# Nanobody mutations at an acidic, strand-lined face of a DUF4926 domain-containing protein

The target site poses a mixed chemical problem. Exposed strands and the loops between them offer aromatic, aliphatic and proline surface, which rewards close packing, but acidic side chains are scattered among these patches. A binder has to cover the nonpolar parts while giving the charged and polar groups suitable partners. The target is a DUF4926 domain-containing protein from Flavobacteriaceae, and the binder is a nanobody. Nothing described here was made or tested in a laboratory: the structures are computed, and so are the binding effects.

Target sequence: MFKLYDVVKSKKEISEDIPIDTTGTVVMVYDEFTPIAYEVEFVNNEMETINVVTVEEEDIRSDSSDL

Starting nanobody sequence: EVQLVESGGGLVQPGGSLRLSCAASGFTFSKYNMAWFRQAPGKEREGVSGITAINGSTYYADSVKGRFTISSDNAKNTVYLQMNSLRPEDTAVYYCARPESPYGPMFYEEDLAYWGKGTLVTVSS

Backbone model:
């Protein structure tokens, strides 16, 4: 569903530092596992990396926003 | 000090079941993804299963999907691997492992920073 370098938003609070609707970029896709796992680099409003976290498709949504 | 201690390995017949445990200490357990890896004789260590800290999502290598179940208990700082329908090719040393960073990747050997000593599982008649 998601591809490497897709821009996404979190659909829920991932951690205290990564609330709902936090912007991230897909930096790895693990399609050898079931379900497919994604690593997402989430950033704050200053475009600084908060963390790289493992999520599944249900945790994120496509950011089709035009910024 | 981060410590991961596996237990529950042993000798089991094909088709049998075994439950592995990994007792964790020295870090905030609820913030880290945890994974099981295994290494068969003469092979590279490979990822078997993982569980996320965020929502407890579980992931399985294709070779074990449908037969193995990973789970965790935050109150006991413990990760489990229930292994059913065991086959001779499941014979390996099984390792519990933790990534370097909270919520970090857990699927390839290079993703993991801390490893237990392993527990041997032998599936043989």
């Amino acid at each position: 569903m998601f591809k490497l370098y897709d821009v996404v938003k979190s659909k829920k609070e991932i951690s205290e530092d990564i609330p709902i609707d936090t912007t991230g970029t897909v930096v790895m896709v693990y399609d050898e596992f079931t379900p497919i796992a994604y690593e997402v680099e989430f950033v704050n409003n200053e475009m600084e990396t908060i963390n790289v976290v493992t999520v599944e498709e249900e945790d994120i949504r496509s950011d089709s926003s035009d910024l | 000090e981060v410590q991961l201690v596996e237990s529950g390995g042993g000798l089991v017949q094909p088709g049998g079941s075994l439950r592995l445990s990994c007792a964790a200490s020295g870090f905030t357990f609820s913030k880290y993804n945890m994974a099981w890896f295994r290494q068969a004789p003469g092979k590279e260590r490979e990822g078997v299963s993982g569980i996320t800290a965020i929502n407890g999502s579980t992931y399985y290598a294709d070779s074990v999907k449908g037969r193995f179940t990973i789970s965790s208990d935050n109150a006991k700082n413990t990760v489990y691997l229930q292994m059913n329908s065991l086959r001779p090719e499941d014979t390996a040393v099984y390792y519990c492992a933790r990534p370097e960073s909270p919520y970090g990747p857990m699927f390839y050997e290079e993703d993991l920073a801390y490893w237990g000593k392993g527990t041997l599982v032998t599936v043989s008649s």

Residue numbers run sequentially along each chain. In the starting design, CDR3 residue Phe107 packs against target residues Tyr30, Phe33, Ala37 and Thr54, and its neighbor Tyr108 packs on Tyr30 and Glu32 and hydrogen-bonds to Glu32. CDR2 covers Ile14, Val53, Pro35 and Glu56, and framework residues Tyr60, Asp62 and Lys65 meet Thr34. Each mutant below is compared with the working design, the best found up to that point.

## S57H

Following S57H, the target is predicted to be bound worse than by the starting design. Binder residue Ser57, in CDR2, hydrogen-bonds to target Glu56. With His57 the model does not settle on a reliable placement, so the contacts cannot explain the result. The working design keeps Ser57.

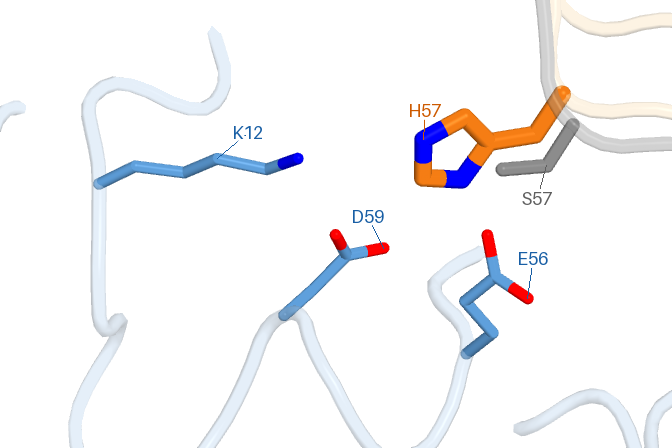
Close-up of S57H, with the old side chain in gray, the new one in orange and target residues Lys12, Glu56 and Asp59 in blue. Dashes in these pictures mark polar contacts in a single prediction; the text counts only contacts that most of the models share.

## S57H, Y59F and Y103S

Binding is evaluated for S57H, Y59F and Y103S together, and the combination is predicted to help. His57 now hydrogen-bonds to target Glu56 and Asp59 and packs on Glu56. In CDR2, Tyr59 gives up its hydrogen bond to the Glu56 backbone on becoming Phe, but still packs on Pro35, Ala37 and Glu56. In CDR3, Tyr103 only grazes Asn51 through Thr54, whereas Ser103 packs on Val53 and pairs backbone to backbone with Thr54. Met106 also gains packing on Thr54, while Thr52 loses its own. The wider polar contact of His57 may contribute, but S57H alone is predicted to weaken binding, so the gain depends on its companions in a way this mutant does not resolve. All three mutations enter the working design.

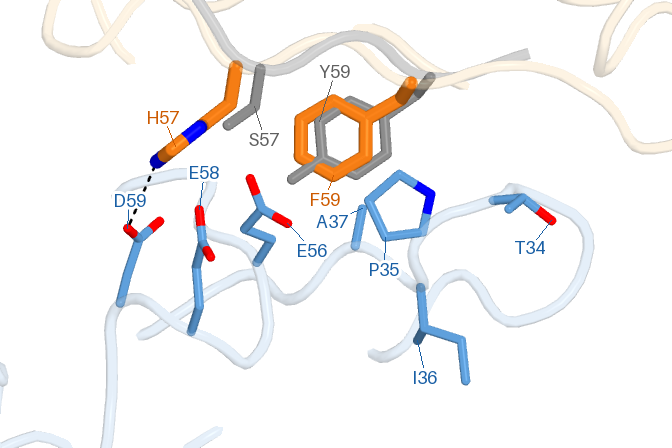
Close-up of Y59F and S57H, with target residues Thr34, Pro35, Ile36, Ala37, Glu56, Glu58 and Asp59.

## S103N and M106N

Carrying S103N and M106N, the complex is predicted to be less stable than the working design. Both positions lie in CDR3 and both touch target Thr54 beforehand, Ser103 through its backbone and Met106 by packing. Asn103 makes only light contact with Asn51 and Val52, and Asn106 has no steady partner. Thr52 and His57 gain some packing, but Ala61 and Pro105 lose theirs on Phe33 and Glu39. The likely reason is the loss of contact around Thr54, though the two mutations cannot be separated. Neither is kept.

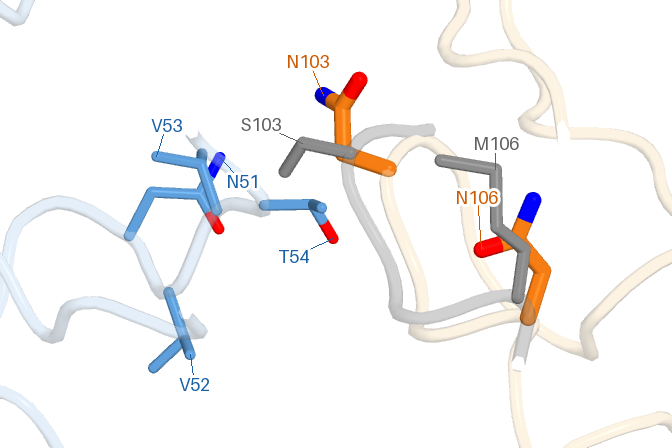
Close-up of S103N and M106N, with target residues Asn51, Val52, Val53 and Thr54.

## N55S, M106I and Y108G

N55S, M106I and Y108G in the binder are together expected to lower affinity for the target. Asn55, in CDR2, has only slight contacts, and Ser55 has no lasting ones. Ile106 still packs on target Thr54 and adds a backbone hydrogen bond to it. The largest change is at Tyr108, which packs on Met28, Tyr30 and Glu32 and hydrogen-bonds to Glu32; Gly108 keeps only a backbone hydrogen bond to Tyr30. Losing that whole side chain is a plausible cause, although the mutations are not tested apart. The working design is unchanged.

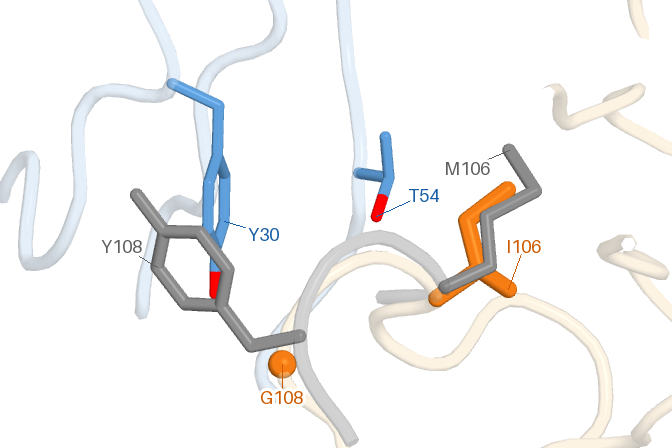
Close-up of Y108G and M106I, with the old binder laid onto the new pose and target residues Tyr30 and Thr54 drawn.

## H57F

For the H57F variant, predicted affinity for the target falls far below that of the working design. His57 hydrogen-bonds to target Glu56 and Asp59, while Phe57 keeps only the packing on Glu56. A nonpolar ring cannot satisfy these acidic groups, which probably accounts for the drop. His57 stays.

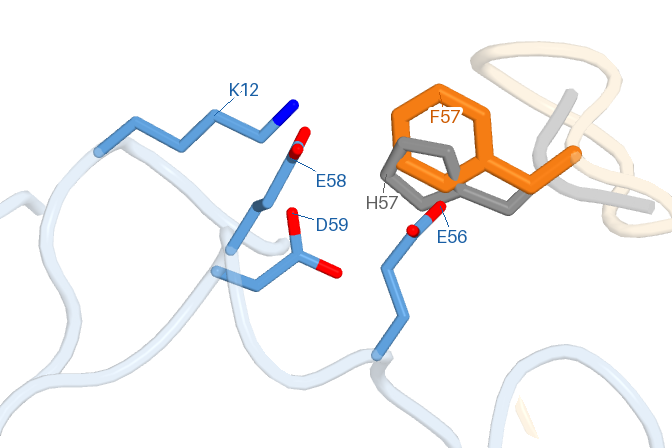
Close-up of H57F, with target residues Lys12, Glu56, Glu58 and Asp59.

## H57Q

Following H57Q, the target is predicted to be bound about as well as by the working design. Gln57 reproduces the histidine's hydrogen bonds to target Glu56 and Asp59 and its packing on Glu56. The backbone pairing of Ser103 with Thr54 disappears, without a clear predicted cost. It seems that hydrogen bonding matters more here than an aromatic ring. With no advantage shown, His57 is retained.

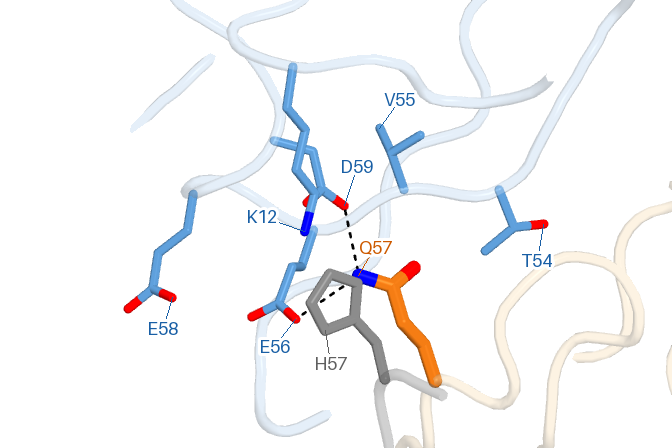
Close-up of H57Q, with target residues Lys12, Thr54, Val55, Glu56, Glu58 and Asp59.

## I54V and Y108F

Binding is evaluated for I54V and Y108F together, and the pair is predicted to hurt it. In CDR2, Val54 still packs on target Ile14 but loses Ser15. In CDR3, Phe108 keeps its packing on Met28 and Tyr30 but loses both the packing on Glu32 and the hydrogen bond to it. A new backbone hydrogen bond from Pro102 to Asn51 does not make up the difference. The missing hydroxyl at position 108 is one possible cause, but this pair alone cannot assign it. Both residues revert.

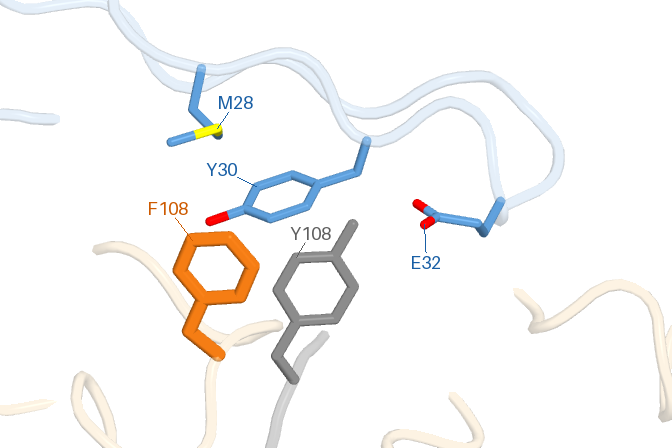
Close-up of Y108F, with target residues Met28, Tyr30 and Glu32.

## P105N

Carrying P105N, the complex is predicted to be less stable than the working design. Pro105, in CDR3, packs on target Glu39. Asn105 turns instead to Tyr30, packing on it and forming a hydrogen bond. Thr52 gains packing on Thr54, but contacts of Ile54 with Ile14, Ala61 with Phe33 and Ser103 with Val53 are lost. The new polar contact apparently does not repay this lost packing. Pro105 remains.

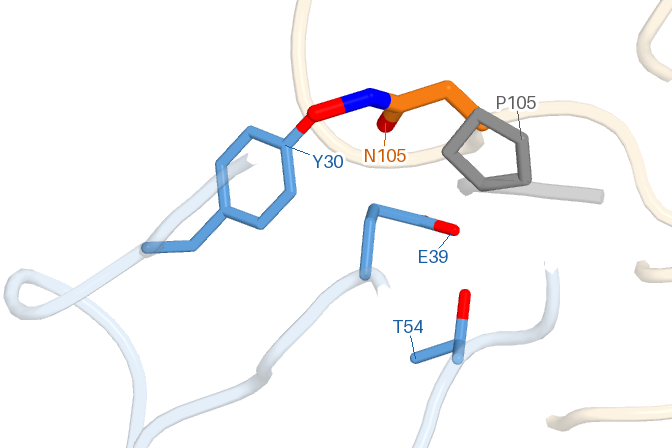
Close-up of P105N, with target residues Tyr30, Glu39 and Thr54.

## F107L and Y108D

F107L and Y108D in the binder are together expected to lower affinity for the target. Phe107 packs on target Tyr30, Phe33, Ala37 and Thr54, but Leu107 reaches only Tyr30 and Phe33. Asp108 packs on Tyr30 alone, without Tyr108's contacts to Met28 and Glu32. Several gains elsewhere, including Phe59 on Val55, do not offset this. The loss of aromatic surface at both positions is a reasonable explanation, with the shares unknown. Neither mutation is adopted.

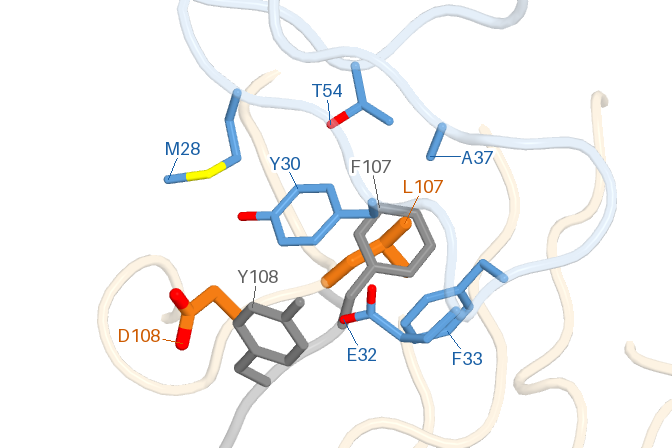
Close-up of F107L and Y108D, with target residues Met28, Tyr30, Glu32, Phe33, Ala37 and Thr54.

## F107Y

For the F107Y variant, predicted affinity for the target falls far below that of the working design. The change adds a single hydroxyl to a ring that packs among target residues Tyr30, Phe33, Ala37 and Thr54. The model gives no reliable placement for the mutant, so its contacts cannot be read. One inference is that this largely nonpolar pocket has little room for an added polar group. Phe107 stays.

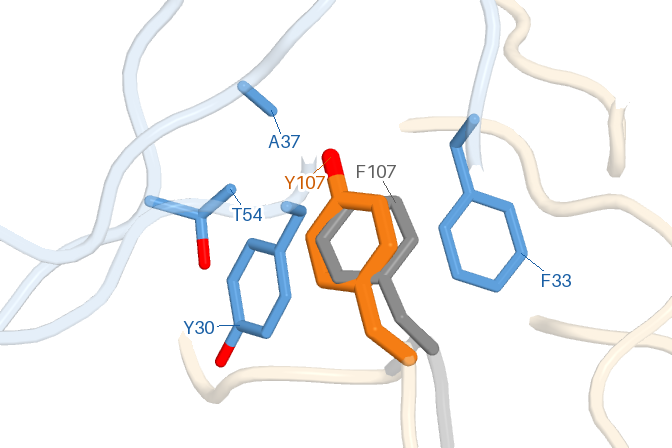
Close-up of F107Y, with target residues Tyr30, Phe33, Ala37 and Thr54.

## D111W

Following D111W, the target is predicted to be bound about as well as by the working design. Asp111, in CDR3, makes only slight contact with target Tyr30, whereas Trp111 packs on Val52. Phe59 and Asp62 also gain contacts, but His57 loses its packing on Glu56 and its hydrogen bond to Asp59, and Ser103 loses its backbone pairing with Thr54. The gains and losses appear to balance. Asp111 is kept.

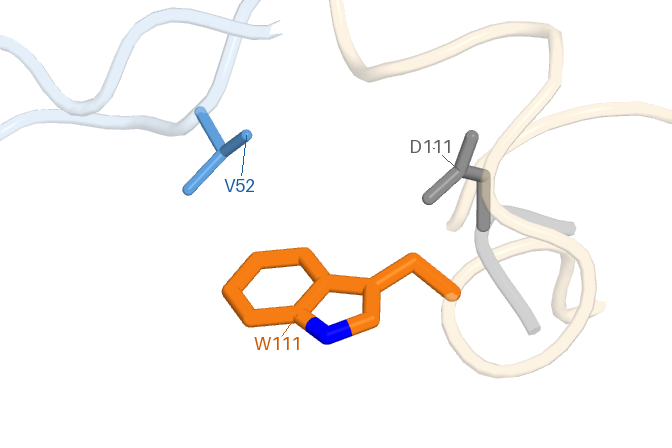
Close-up of D111W, with the old binder laid onto the new pose and target residue Val52 drawn.

## I54V

Binding is evaluated for I54V alone, and the mutation is predicted to neither help nor hurt appreciably. Ile54 packs on target Ile14 and Ser15, while the shorter Val54 makes only light contact with Ile14. This edge of the interface seems to tolerate the loss of a little nonpolar surface. The result also suggests that Y108F carries most of the cost when the two mutations are paired. Ile54 remains in the working design.

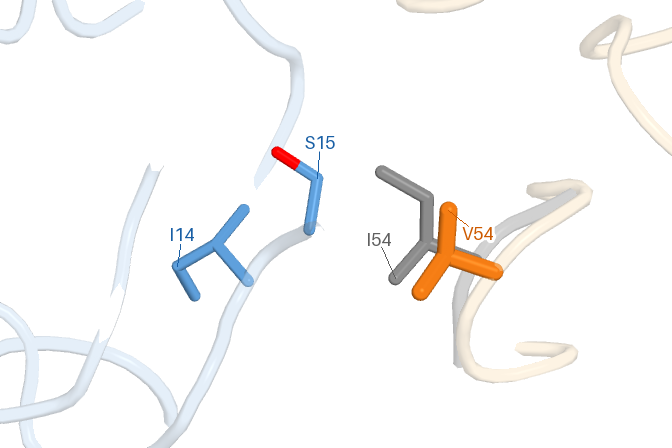
Close-up of I54V, with target residues Ile14 and Ser15.

## T52D and F107N

Carrying T52D and F107N, the complex is predicted to be far less stable than the working design. Thr52, in CDR2, lightly touches target Thr54, and Phe107 fills its pocket around Tyr30, Phe33, Ala37 and Thr54. The mutant has no reliable modelled placement. Replacing the aromatic ring with a small polar side chain is a likely contributor, but the effect of Asp52 is not isolated. Both mutations are dropped.

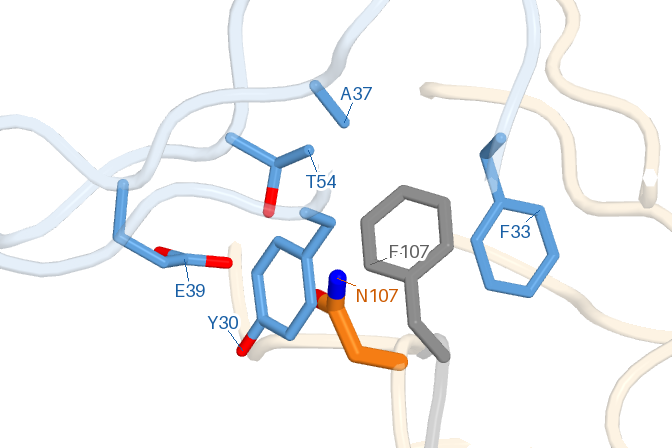
Close-up of F107N, with the variant laid onto the earlier design's pose and target residues Tyr30, Phe33, Ala37, Glu39 and Thr54 drawn.

## F107I

F107I in the binder is expected to lower affinity for the target by a large margin. Ile107 still packs on target Tyr30, Phe33 and Ala37 but loses Thr54, and Ser103 no longer pairs with the Thr54 backbone. New contacts by Phe59, Asp62 and Pro102 do not compensate. Since Ile is also nonpolar, the shape and aromatic surface of Phe appear to matter as well as its greasiness. Phe107 stays.

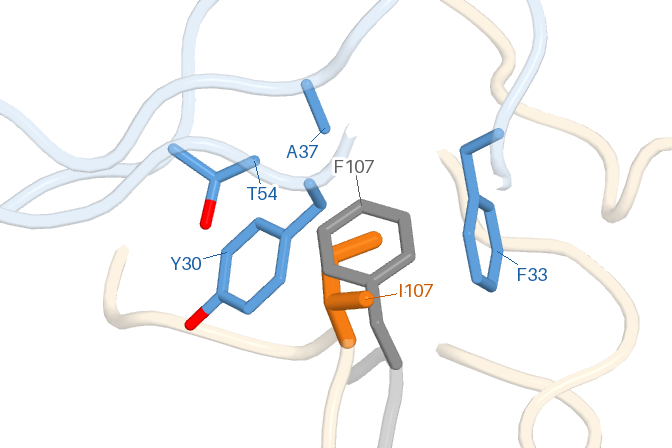
Close-up of F107I, with target residues Tyr30, Phe33, Ala37 and Thr54.

## T52N and T58I

For the variant with T52N and T58I, predicted affinity for the target falls below that of the working design. Asn52 gains a hydrogen bond to the backbone of target Thr54. Residue 58, also in CDR2, touches Thr34 and Pro35 only lightly, whether Thr or Ile. Asp62 gains packing on Glu32, but His57 loses its hydrogen bond to Asp59. That loss may contribute, though the contacts do not show which mutation is responsible. Neither is carried forward.

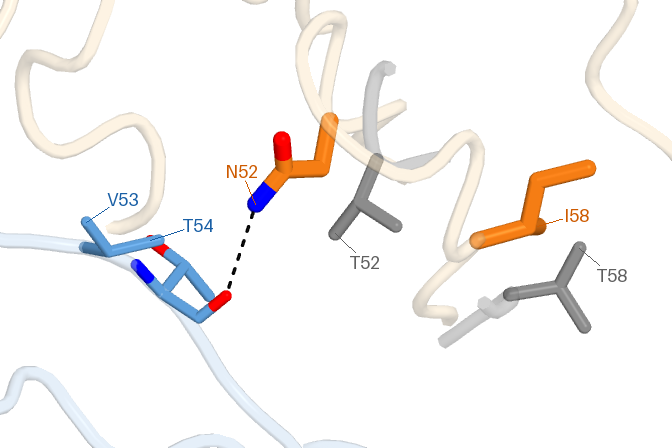
Close-up of T58I and T52N, with target residues Val53 and Thr54.

## H57R, S103G and Y108F

Following H57R, S103G and Y108F, the target is predicted to be bound worse than by the working design. Arg57 forms salt bridges with target Glu56, Glu58 and Asp59, but also sits near the like-charged Lys12. Gly103 retains the backbone pairing with Thr54 but loses the packing on Val53. Phe108 packs on Tyr30 alone, without Met28 or Glu32. The lost contacts at 103 and 108 may outweigh the added charge pairing, but the effect of Arg57 itself remains unknown. The working design is unchanged.

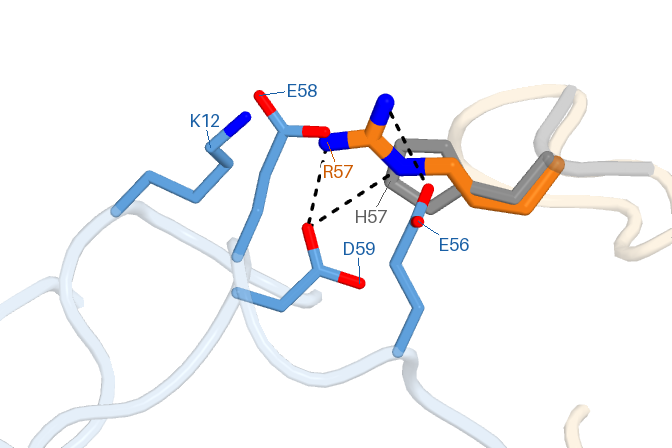
Close-up of H57R, with target residues Lys12, Glu56, Glu58 and Asp59.

## S103G, F107N and Y108F

Binding is evaluated for S103G, F107N and Y108F together, and the combination is predicted to hurt it badly. All three positions are in CDR3, where Ser103, Phe107 and Tyr108 between them cover target residues from Met28 to Phe33, along with Ala37, Val53 and Thr54. The mutant has no dependable modelled placement. Loss of the ring at 107 is again a likely contributor, but not an isolated one. None of the three is kept.

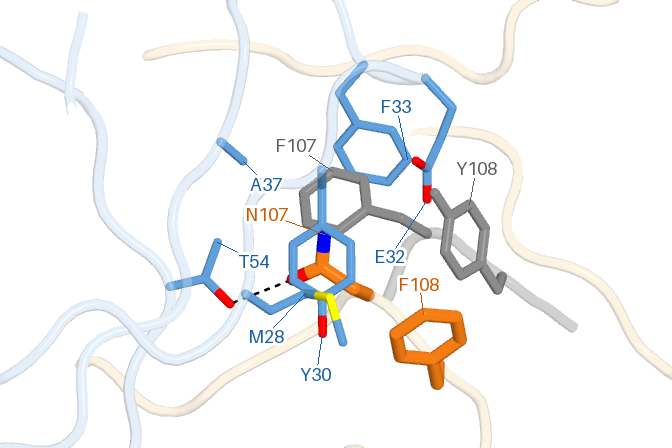
Close-up of F107N and Y108F, with target residues Met28, Tyr30, Glu32, Phe33, Ala37 and Thr54.

## M106P

Carrying M106P, the complex is predicted to be more stable than the working design. Met106 packs on target Thr54, which Pro106 only grazes. Ser103 loses its contacts with Val53 and Thr54, and Ala61 loses Phe33, while Thr52 packs on Thr54, His57 on Asp59 and Phe59 on Phe33. These exchanges do not clearly explain the gain; a stiffer CDR3 loop, as proline tends to give, is one possibility. Pro106 enters the working design.

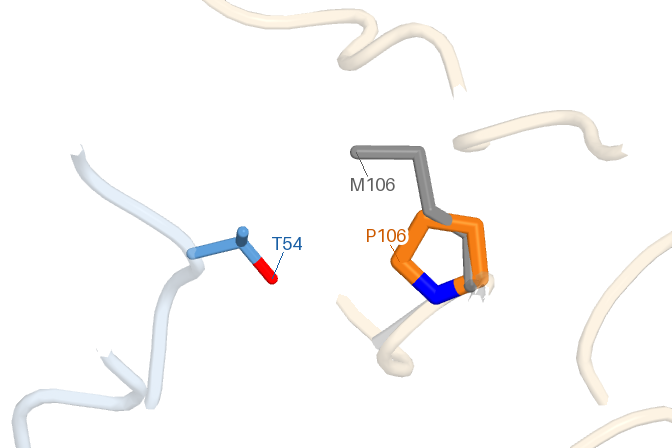
Close-up of M106P, with target residue Thr54.

## N55G and T58A

N55G and T58A in the binder are together expected to raise affinity for the target. Residue 55 has no steady target contact before or after, and residue 58 still only brushes Thr34 and Pro35. Elsewhere, Ile54 gains packing on target Val53 and His57 loses packing on Asp59. These contacts barely account for the improvement, and the two mutations are not separated. Both are carried forward.

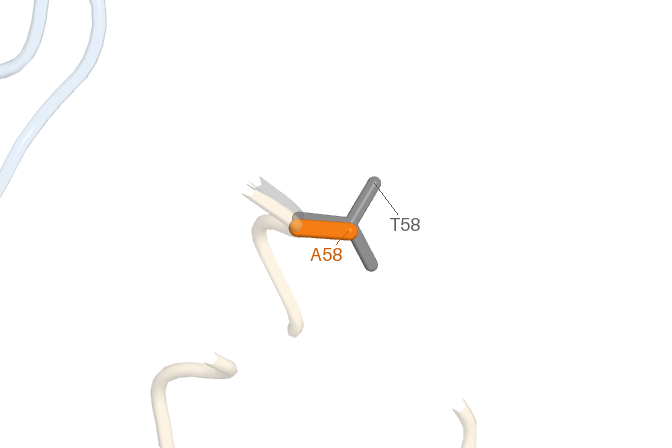
Close-up of T58A, where no target residue is close enough to be drawn.

## The final design

The last working design is the best overall, and is predicted to bind far better than the starting design. It carries N55G, S57H, T58A, Y59F, Y103S and M106P.

Final nanobody sequence: EVQLVESGGGLVQPGGSLRLSCAASGFTFSKYNMAWFRQAPGKEREGVSGITAIGGHAFYADSVKGRFTISSDNAKNTVYLQMNSLRPEDTAVYYCARPESPSGPPFYEEDLAYWGKGTLVTVSS

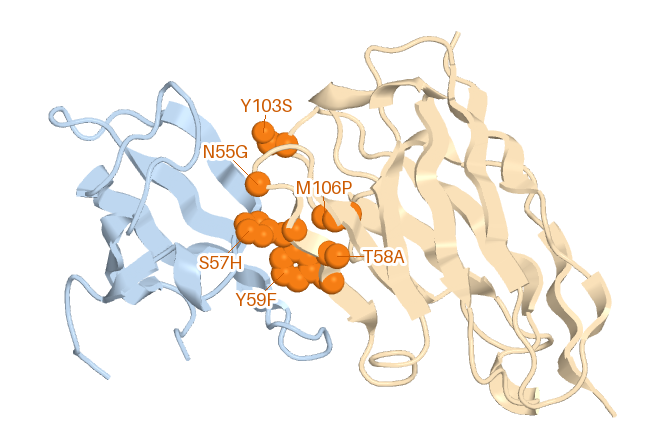
The whole final complex, with the target in pale blue, the binder in pale orange and the side chains that differ from the start as orange spheres.

## What this target wants from a binder

The predictions favor a nonpolar, aromatic anchor at binder position 107, set among target residues Tyr30, Phe33, Ala37 and Thr54. Phe fits best of those tried: Tyr and Ile each cost a great deal alone, and Leu and Asn appear only in weaker combinations. Next to it, position 108 favors Tyr, which both packs and hydrogen-bonds to Glu32. Gly, Asp and Phe all occur in weaker mutants, though never alone.

Position 57 calls for a side chain that can hydrogen-bond to Glu56 and Asp59. His and Gln serve about equally in the improved background, while Phe is strongly disfavored. His did not help by itself in the starting design, so its value depends on its surroundings. Arg remains unresolved.

Phe59 gives broad packing in the final model, from Phe33 to Ala37 and on to Thr54 and Glu56, but its own contribution was never isolated. Pro is favored at 106, and at 105 over the one alternative tried, Asn. Position 54 accepts Ile or Val, and 111 accepts Asp or Trp. Small residues at 55, 58 and 103 belong to the best design, although each arrived with other mutations. Framework residues Tyr60, Asp62 and Lys65 hold Thr34 in the final model and were never varied.

What the predictions advise against is polarity or lost aromatic surface at 107, a purely nonpolar side chain at 57, and, with less certainty, removal of the Tyr108 hydroxyl. New contacts alone are a poor guide: several weaker mutants gain hydrogen bonds or packing while losing contacts elsewhere.